The binder covered a largely helical stretch of the target's surface, where aromatic and aliphatic side chains were interspersed with lysines. The target was a mitochondrial inner membrane protein, Mpv17-like, from Comatulida, and the sequence used may be just one domain of it. Every structure and outcome described here was computed, so all statements about binding are predictions and none are measurements.

Target sequence: MRPLQLYLHLLKTHPYKTQATVTGGLFLISDIISQQLIEKKGLKSHDFIRTLRQTAVGFIITGPLIYKYYKTLEKFVGGHVMVQPIKKMIIDQTLFAPSYICMYFAVIGYTSGMDTTQVKEKLQKDFKSTMIMNWKVWPFVQICNFYFIPLQHRAITTNSVAVIWNTYLSWKANAVKNDDVTSQ

Starting binder, a minibinder of 72 residues: SKEEEIKERIENLIEFVKQVAFLMEIVKDFAGDADEEFKEPLKSPQSIGLKLVAEIVTEELEDILEELEEEQ

A model of the two together, with the target as the first chain:
């Protein structure tokens, strides 16, 4: 069985496990690229615990969460077929993205040893600028996702774009702190 | 059965609303002070999204009501 055919079969039969595994793998790859190619750490300086944390977040939280979220949007957002993606994008960028950014920073913060006060201070400093940057890029990405990508692939597509976007931003900034693990 | 389908639709809708409420609670708990410039009445991004969710919920409830009336 070719790898693509196996992927499609597993996606039909075990959608949450497949989404979790693929997303975990994508976050693993993203962190390796970030540390080795963008931050230029080399193998001796590579933070393996950071890589494990990113992989675990993708596998346990991000993959299943985003897949369930896209299913919920598809189930309840109705109307004309040309208008539905716009409604989905509005909900995505006004409700889900702010909540996900808060949740992601909290999870990364707590698993890195921060307490609640430190997590809130980080969000107080960075939330507005992160949301503004998100809104410059992601509405276009999500409109394309909702118009052109079948439901079962939307979470993986979003997470694949996030890998590329986070890598690109790290390359451009070069001075971004190591605490910035994924883009939003 | 038809009654089981309607019950399931209503239960799913309640869960959808609960999920949206939970998402907004997370933003309030962790980023509430940091987004004070977004707290302007009637202009916050969250208020736009919540109005759209309310429209979606209303449309689904109206559809369920129409299906119940058709059985008469």
């Amino acid at each position: 069985m070719r790898p693509l055919q196996l992927y499609l079969h597993l996606l039909k039969t075990h959608p949450y496990k497949t989404q979790a595994t693929v997303t975990g793998g994508l976050f693993l790859i993203s962190d390796i690229i970030s540390q080795q190619l963008i931050e230029k750490k080399g193998l001796k300086s590579h933070d393996f615990i950071r890589t494990l944390r990113q992989t675990a977040v993708g596998f346990i939280i991000t993959g299943p969460l985003i897949y369930k979220y896209y299913k919920t949007l598809e189930k309840f957002v109705g109307g004309h077929v040309m208008v539905q993606p716009i409604k989905k994008m509005i909900i995505d960028q006004t409700l889900f993205a702010p909540s996900y950014i808060c949740m992601y920073f909290a999870v990364i913060g707590y698993t890195s040893g921060m307490d609640t006060t430190q997590v809130k201070e980080k969000l107080q400093k960075d939330f507005k600028s992160t949301m503004i940057m998100n809104w410059k890029v992601w509405p276009f990405v999500q409109i394309c996702n909702f118009y052109f990508i079948p439901l079962q692939h939307r979470a993986i597509t979003t997470n694949s774009v996030a890998v590329i976007w986070n890598t690109y931003l790290s390359w451009k900034a070069n001075a971004v702190k190591n605490d910035d693990v994924t883009s939003q | 059965s038809k009654e089981e389908e309607i019950k399931e639709r209503i239960e799913n809708l309640i869960e959808f609303v609960k999920q949206v409420a939970f998402l907004m609670e997370i933003v309030k708990d962790f980023a509430g002070d940091a987004d004070e410039e977004f707290k302007e009445p009637l202009k916050s991004p969250q208020s736009i999204g919540l109005k759209l969710v309310a429209e979606i919920v209303t449309e689904e409830l109206e559809d369920i009501l129409e299906e119940l009336e058709e059985e008469q």

The binder laid two helices, joined by a loop, against this surface. Its first helix ran from the target's F76, past L95 and S99, to a patch around C102 and L123. Its second returned by way of the target's W135, I90 and I91. Of the residues named here, those numbered 68 or higher belong to the target and the rest to the binder. Each candidate was made from the best design so far, called the working design, and compared with it.

The first candidate, L23M, gave a large predicted gain. In the first helix, the leucine had rested against the target's F96 and S99, with a backbone hydrogen bond to S99. Methionine lost that bond but kept both neighbours and reached Y69 and L95 as well. Its longer, unbranched side chain probably fitted further into this mostly nonpolar recess. Elsewhere, the binder's D33 formed a salt bridge with K120 and its L42 met P98 and F127, while M24 eased away from L95 and A31 from F127. This became the working design.

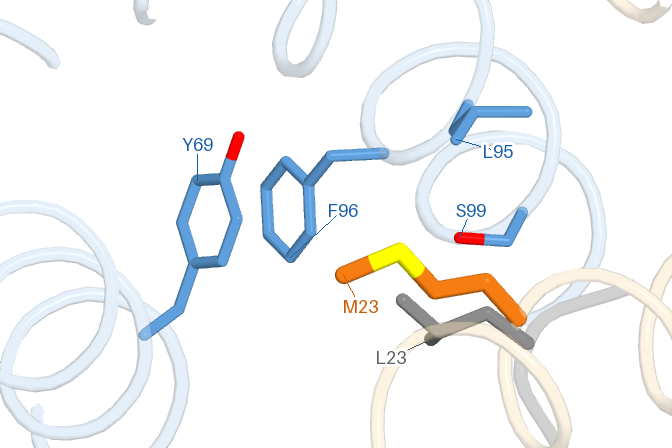
L23M is shown with the old side chain in gray, the new one in orange, and the target's Y69, L95, F96 and S99 in blue. These views use one predicted model apiece and draw its polar contacts as dashes; a bond that most other predictions lack is treated as absent in the text.

D33S, in the loop, left predicted binding about the same. Serine gave up the salt bridge to the target's K120 and only grazed Q124. The binder's L42 and L50 also lost their contacts, while A31 regained F127. The salt bridge was apparently dispensable, and the working design stayed as it was.

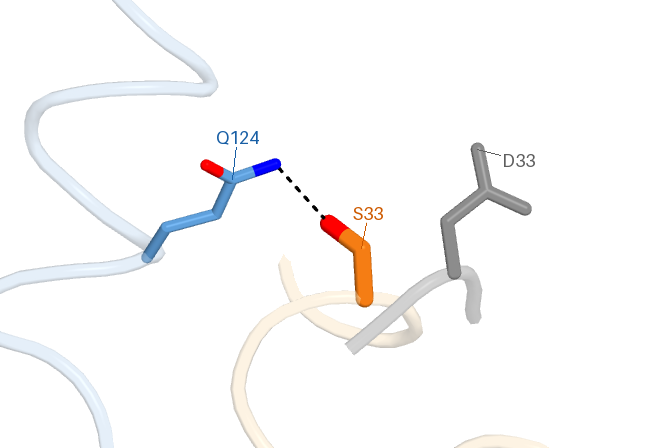
D33S is shown beside the target's Q124, with the old binder laid onto the new pose.

E59F was predicted to be tolerated, with no advantage, and was not kept. This glutamate in the second helix had only brushed the target's K87, and phenylalanine found no lasting partner. A large nonpolar ring presumably had nothing to bury itself against here.

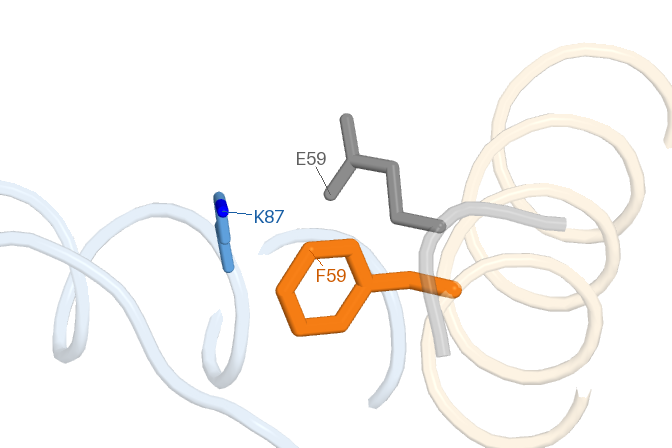
E59F is shown near the target's K87.

With L13H, the binder was far less likely to bind, by the model. The leucine in the first helix had leaned on the target's F76. The variant could not be placed reliably on the target, so there were no new contacts to examine. Histidine's rigid, flat ring may have fitted poorly into the space beside F76. The candidate was dropped.

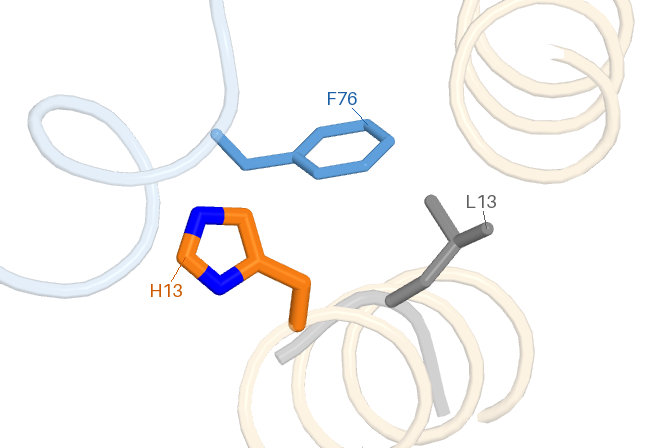
L13H is shown beside the target's F76, with the variant laid onto the earlier design's pose.

I26G + G49A produced a large predicted loss and was discarded. I26, in the first helix, had lain against the target's S99 and M103, while G49, in the second, sat just within reach of I90, T94 and L95. No dependable complex emerged. Glycine removes a nonpolar side chain and tends to loosen a helix, and alanine might have crowded a close approach to the target. Either substitution, or both, could have been responsible.

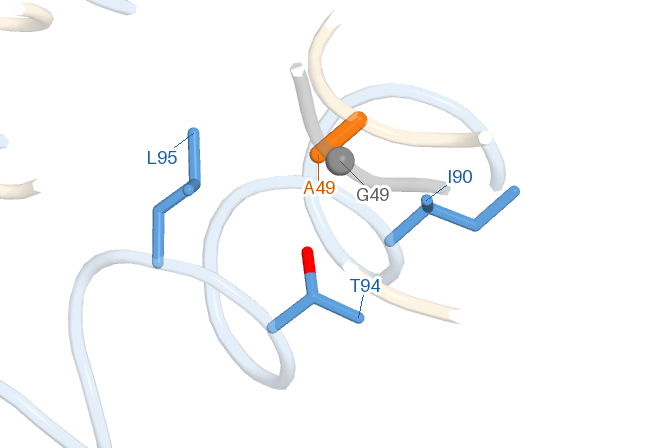
G49A is shown with the target's I90, T94 and L95.

L52Q was predicted to be severely damaging. From the second helix, leucine had covered the target's I90 and I91 and touched K87, whose side chain is hydrocarbon for most of its length. With glutamine, the binding arrangement became uncertain. A polar amide was probably a poor cover for this greasy patch, and the leucine stayed.

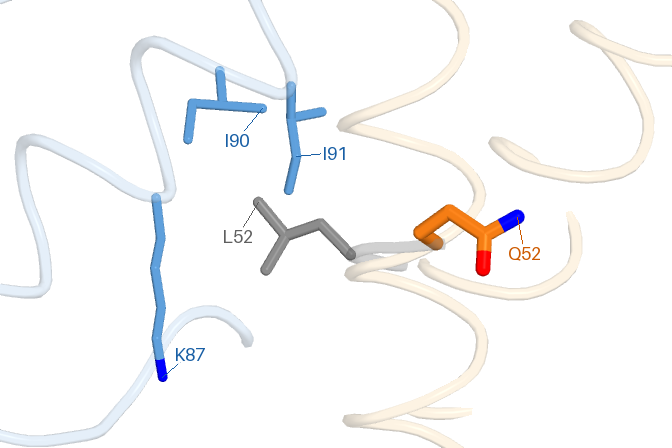
L52Q is shown with the target's K87, I90 and I91, with the variant laid onto the earlier design's pose.

D29F + P45M made the binder more likely to bind, by the model. Near the end of the first helix, aspartate had scarcely reached the target's K120, whereas phenylalanine settled against both T116 and K120. In the second helix, methionine kept the proline's partners, T94 and W135. The binder's D35 gained a salt bridge to K128, F38 met M131 and A31 returned to F127, while D33 lost its bridge to K120. Extra nonpolar contact could have helped, as could replacing a proline within a helix, but the paired result did not separate them. Both substitutions entered the working design.

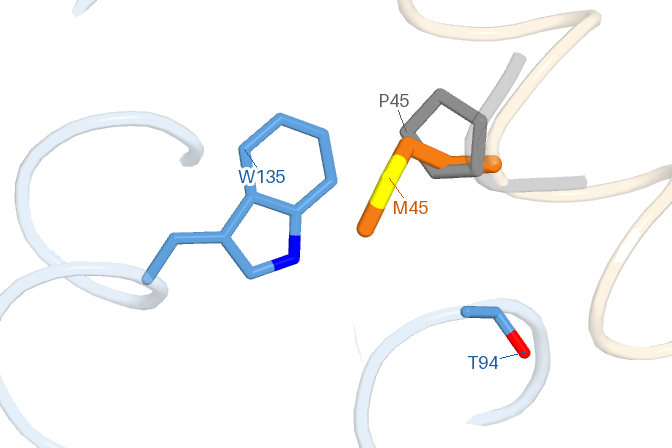
P45M is shown with the target's T94 and W135.

D33N made no appreciable difference to the prediction and was set aside. By now the loop aspartate only skimmed the target's Q124, and asparagine did the same. As with serine, the charge at this position seemed to matter little.

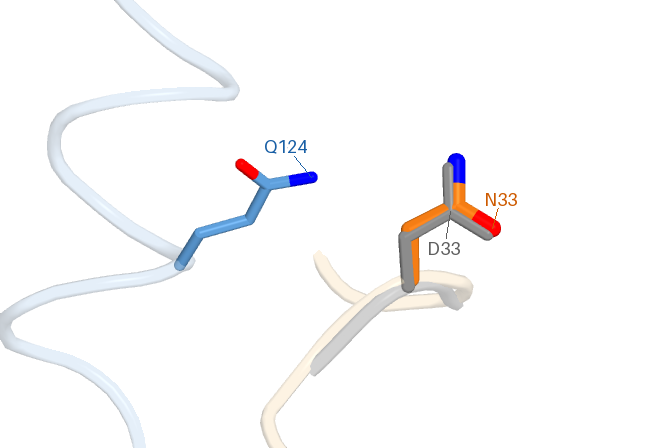
D33N is shown beside the target's Q124.

L50I also came out about level in predicted binding. Both isomers rested on the target's L95 from the second helix, suggesting that this contact could accept either branching pattern. The working design kept its leucine.

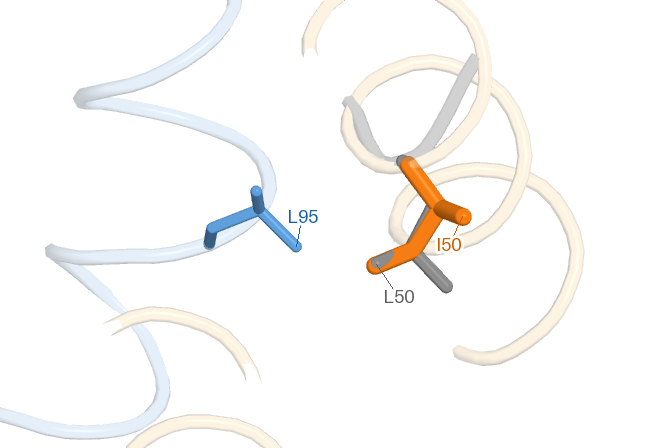
L50I is shown against the target's L95.

E15D + D35S brought neither a predicted gain nor a loss. In the first helix, aspartate turned a marginal contact with the target's K68 into a salt bridge. In the loop, serine gave up the bridge to K128, and nearby D33 picked up a backbone hydrogen bond to Q124. The effects may have cancelled, or each may have been small. Neither substitution was carried forward.

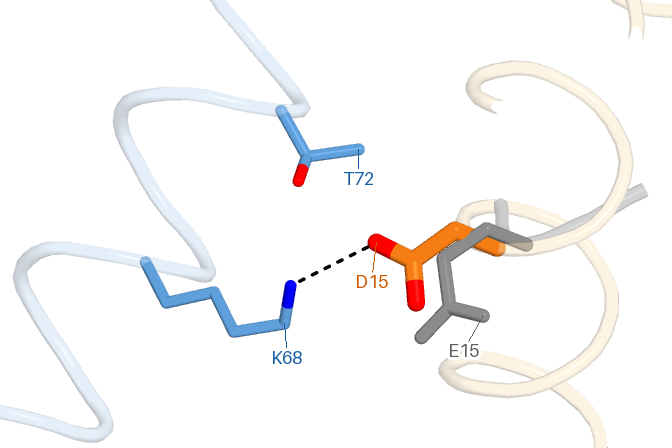
E15D is shown with the target's K68 and T72.

The model rated M24E about as likely to bind as the working design, which remained unchanged. This methionine in the first helix had been only at the fringe of the target's L95, and glutamate made no persistent contact. The new charge could probably stay in the solvent at little cost.

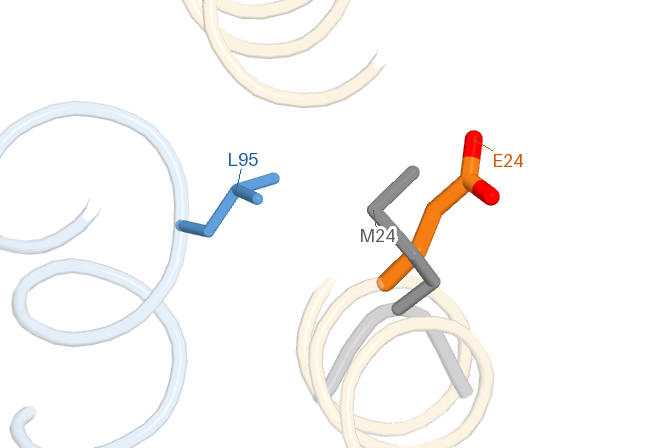
M24E is shown near the target's L95.

L13Q was predicted to be advantageous. Glutamine lay against the target's F76, as leucine had. Around it, the binder's F16 gained Y69 and L73 and E15 gained T72, while N12 lost touch with F76. Polarity alone therefore could not explain the earlier result with histidine. A flexible side chain may have let the first helix settle more closely where a rigid ring could not. The substitution joined the working design.

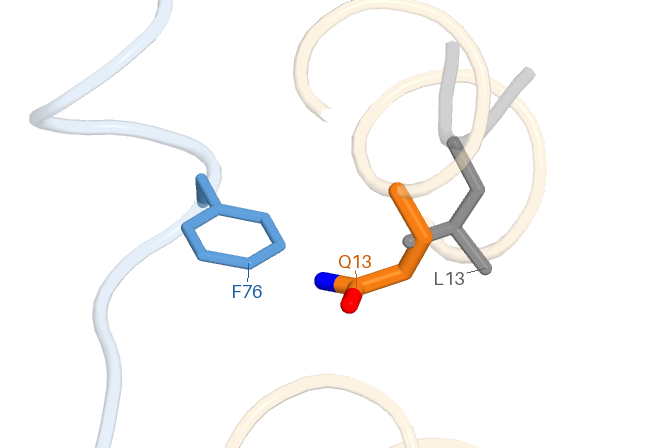
L13Q is shown against the target's F76.

For A31E, the prediction was essentially unchanged. Alanine, at the end of the first helix, had touched the target's F127. Glutamate held no regular contact, and the binder's D35 no longer lay snugly against K128. These peripheral contacts seemed to contribute little, and the candidate was not adopted.

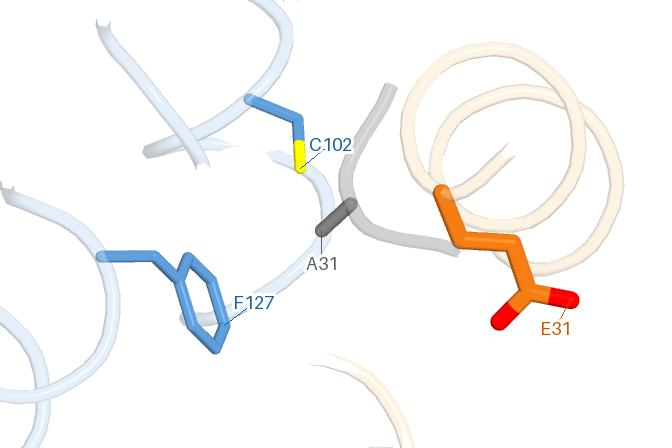
A31E is shown with the target's C102 and F127.

F29M was predicted to be neutral and was not retained. Methionine lost the ring's contact with the target's T116 and only just reached K120, and D35 again loosened against K128. The ring's contacts thus looked unnecessary for the earlier paired gain. That did not establish P45M as the cause, since removing the aspartate at position 29 might itself have helped.

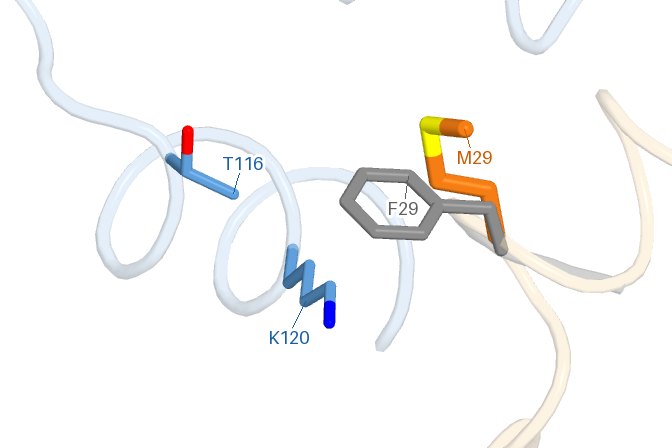
F29M is shown with the target's T116 and K120.

A31S left the predicted likelihood of binding where it was. The small serine preserved the contact with the target's F127, although D35 once more lay less closely against K128. Serine and glutamate fared alike, so this position appeared permissive. The working design kept alanine.

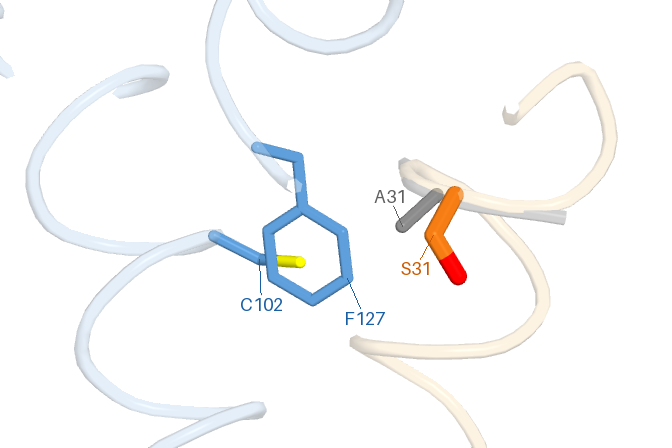
A31S is shown with the target's C102 and F127.

The best design overall carried L13Q + L23M + D29F + P45M. By the model, it was far more likely to bind than the starting binder, and its interface was predicted with confidence.

Final binder: SKEEEIKERIENQIEFVKQVAFMMEIVKFFAGDADEEFKEPLKSMQSIGLKLVAEIVTEELEDILEELEEEQ

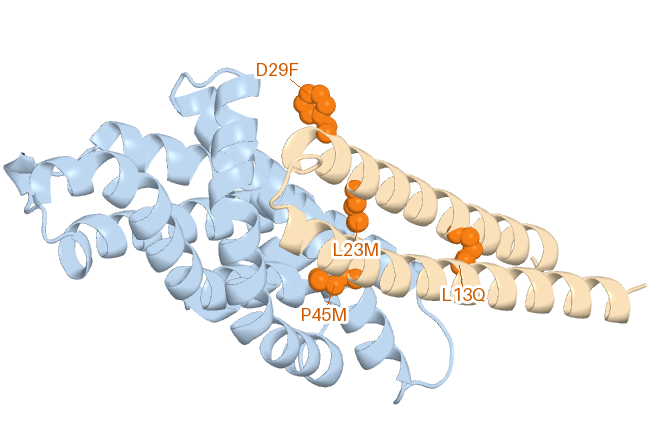
The whole final complex is shown with the target in pale blue, the binder in pale orange, and the side chains that differ from the start as orange spheres.

Taken together, the predictions favored a binder that covered the target's nonpolar surface with well-fitting side chains. They preferred a long, flexible methionine at binder position 23, among the target's Y69, L95, F96 and S99, and a nonpolar leucine at 52, over I90 and I91. Beside the target's F76, they favored glutamine at 13 over leucine. Methionine at 45, against T94 and W135, was favored together with phenylalanine or methionine at 29. The binder's F16, F30 and F38 also made broad aromatic contacts in the final model, though none was tested by substitution.

The substitutions the predictions disfavored were histidine at 13, glutamine at 52, and glycine at 26 combined with alanine at 49. Binder positions 15, 24, 31, 33, 35, 50 and 59 tolerated the changes tried without benefit, and salt bridges to the target's lysines came and went with little apparent effect. The predictions favored close fit at the nonpolar centre of this surface over charge pairing at its rim.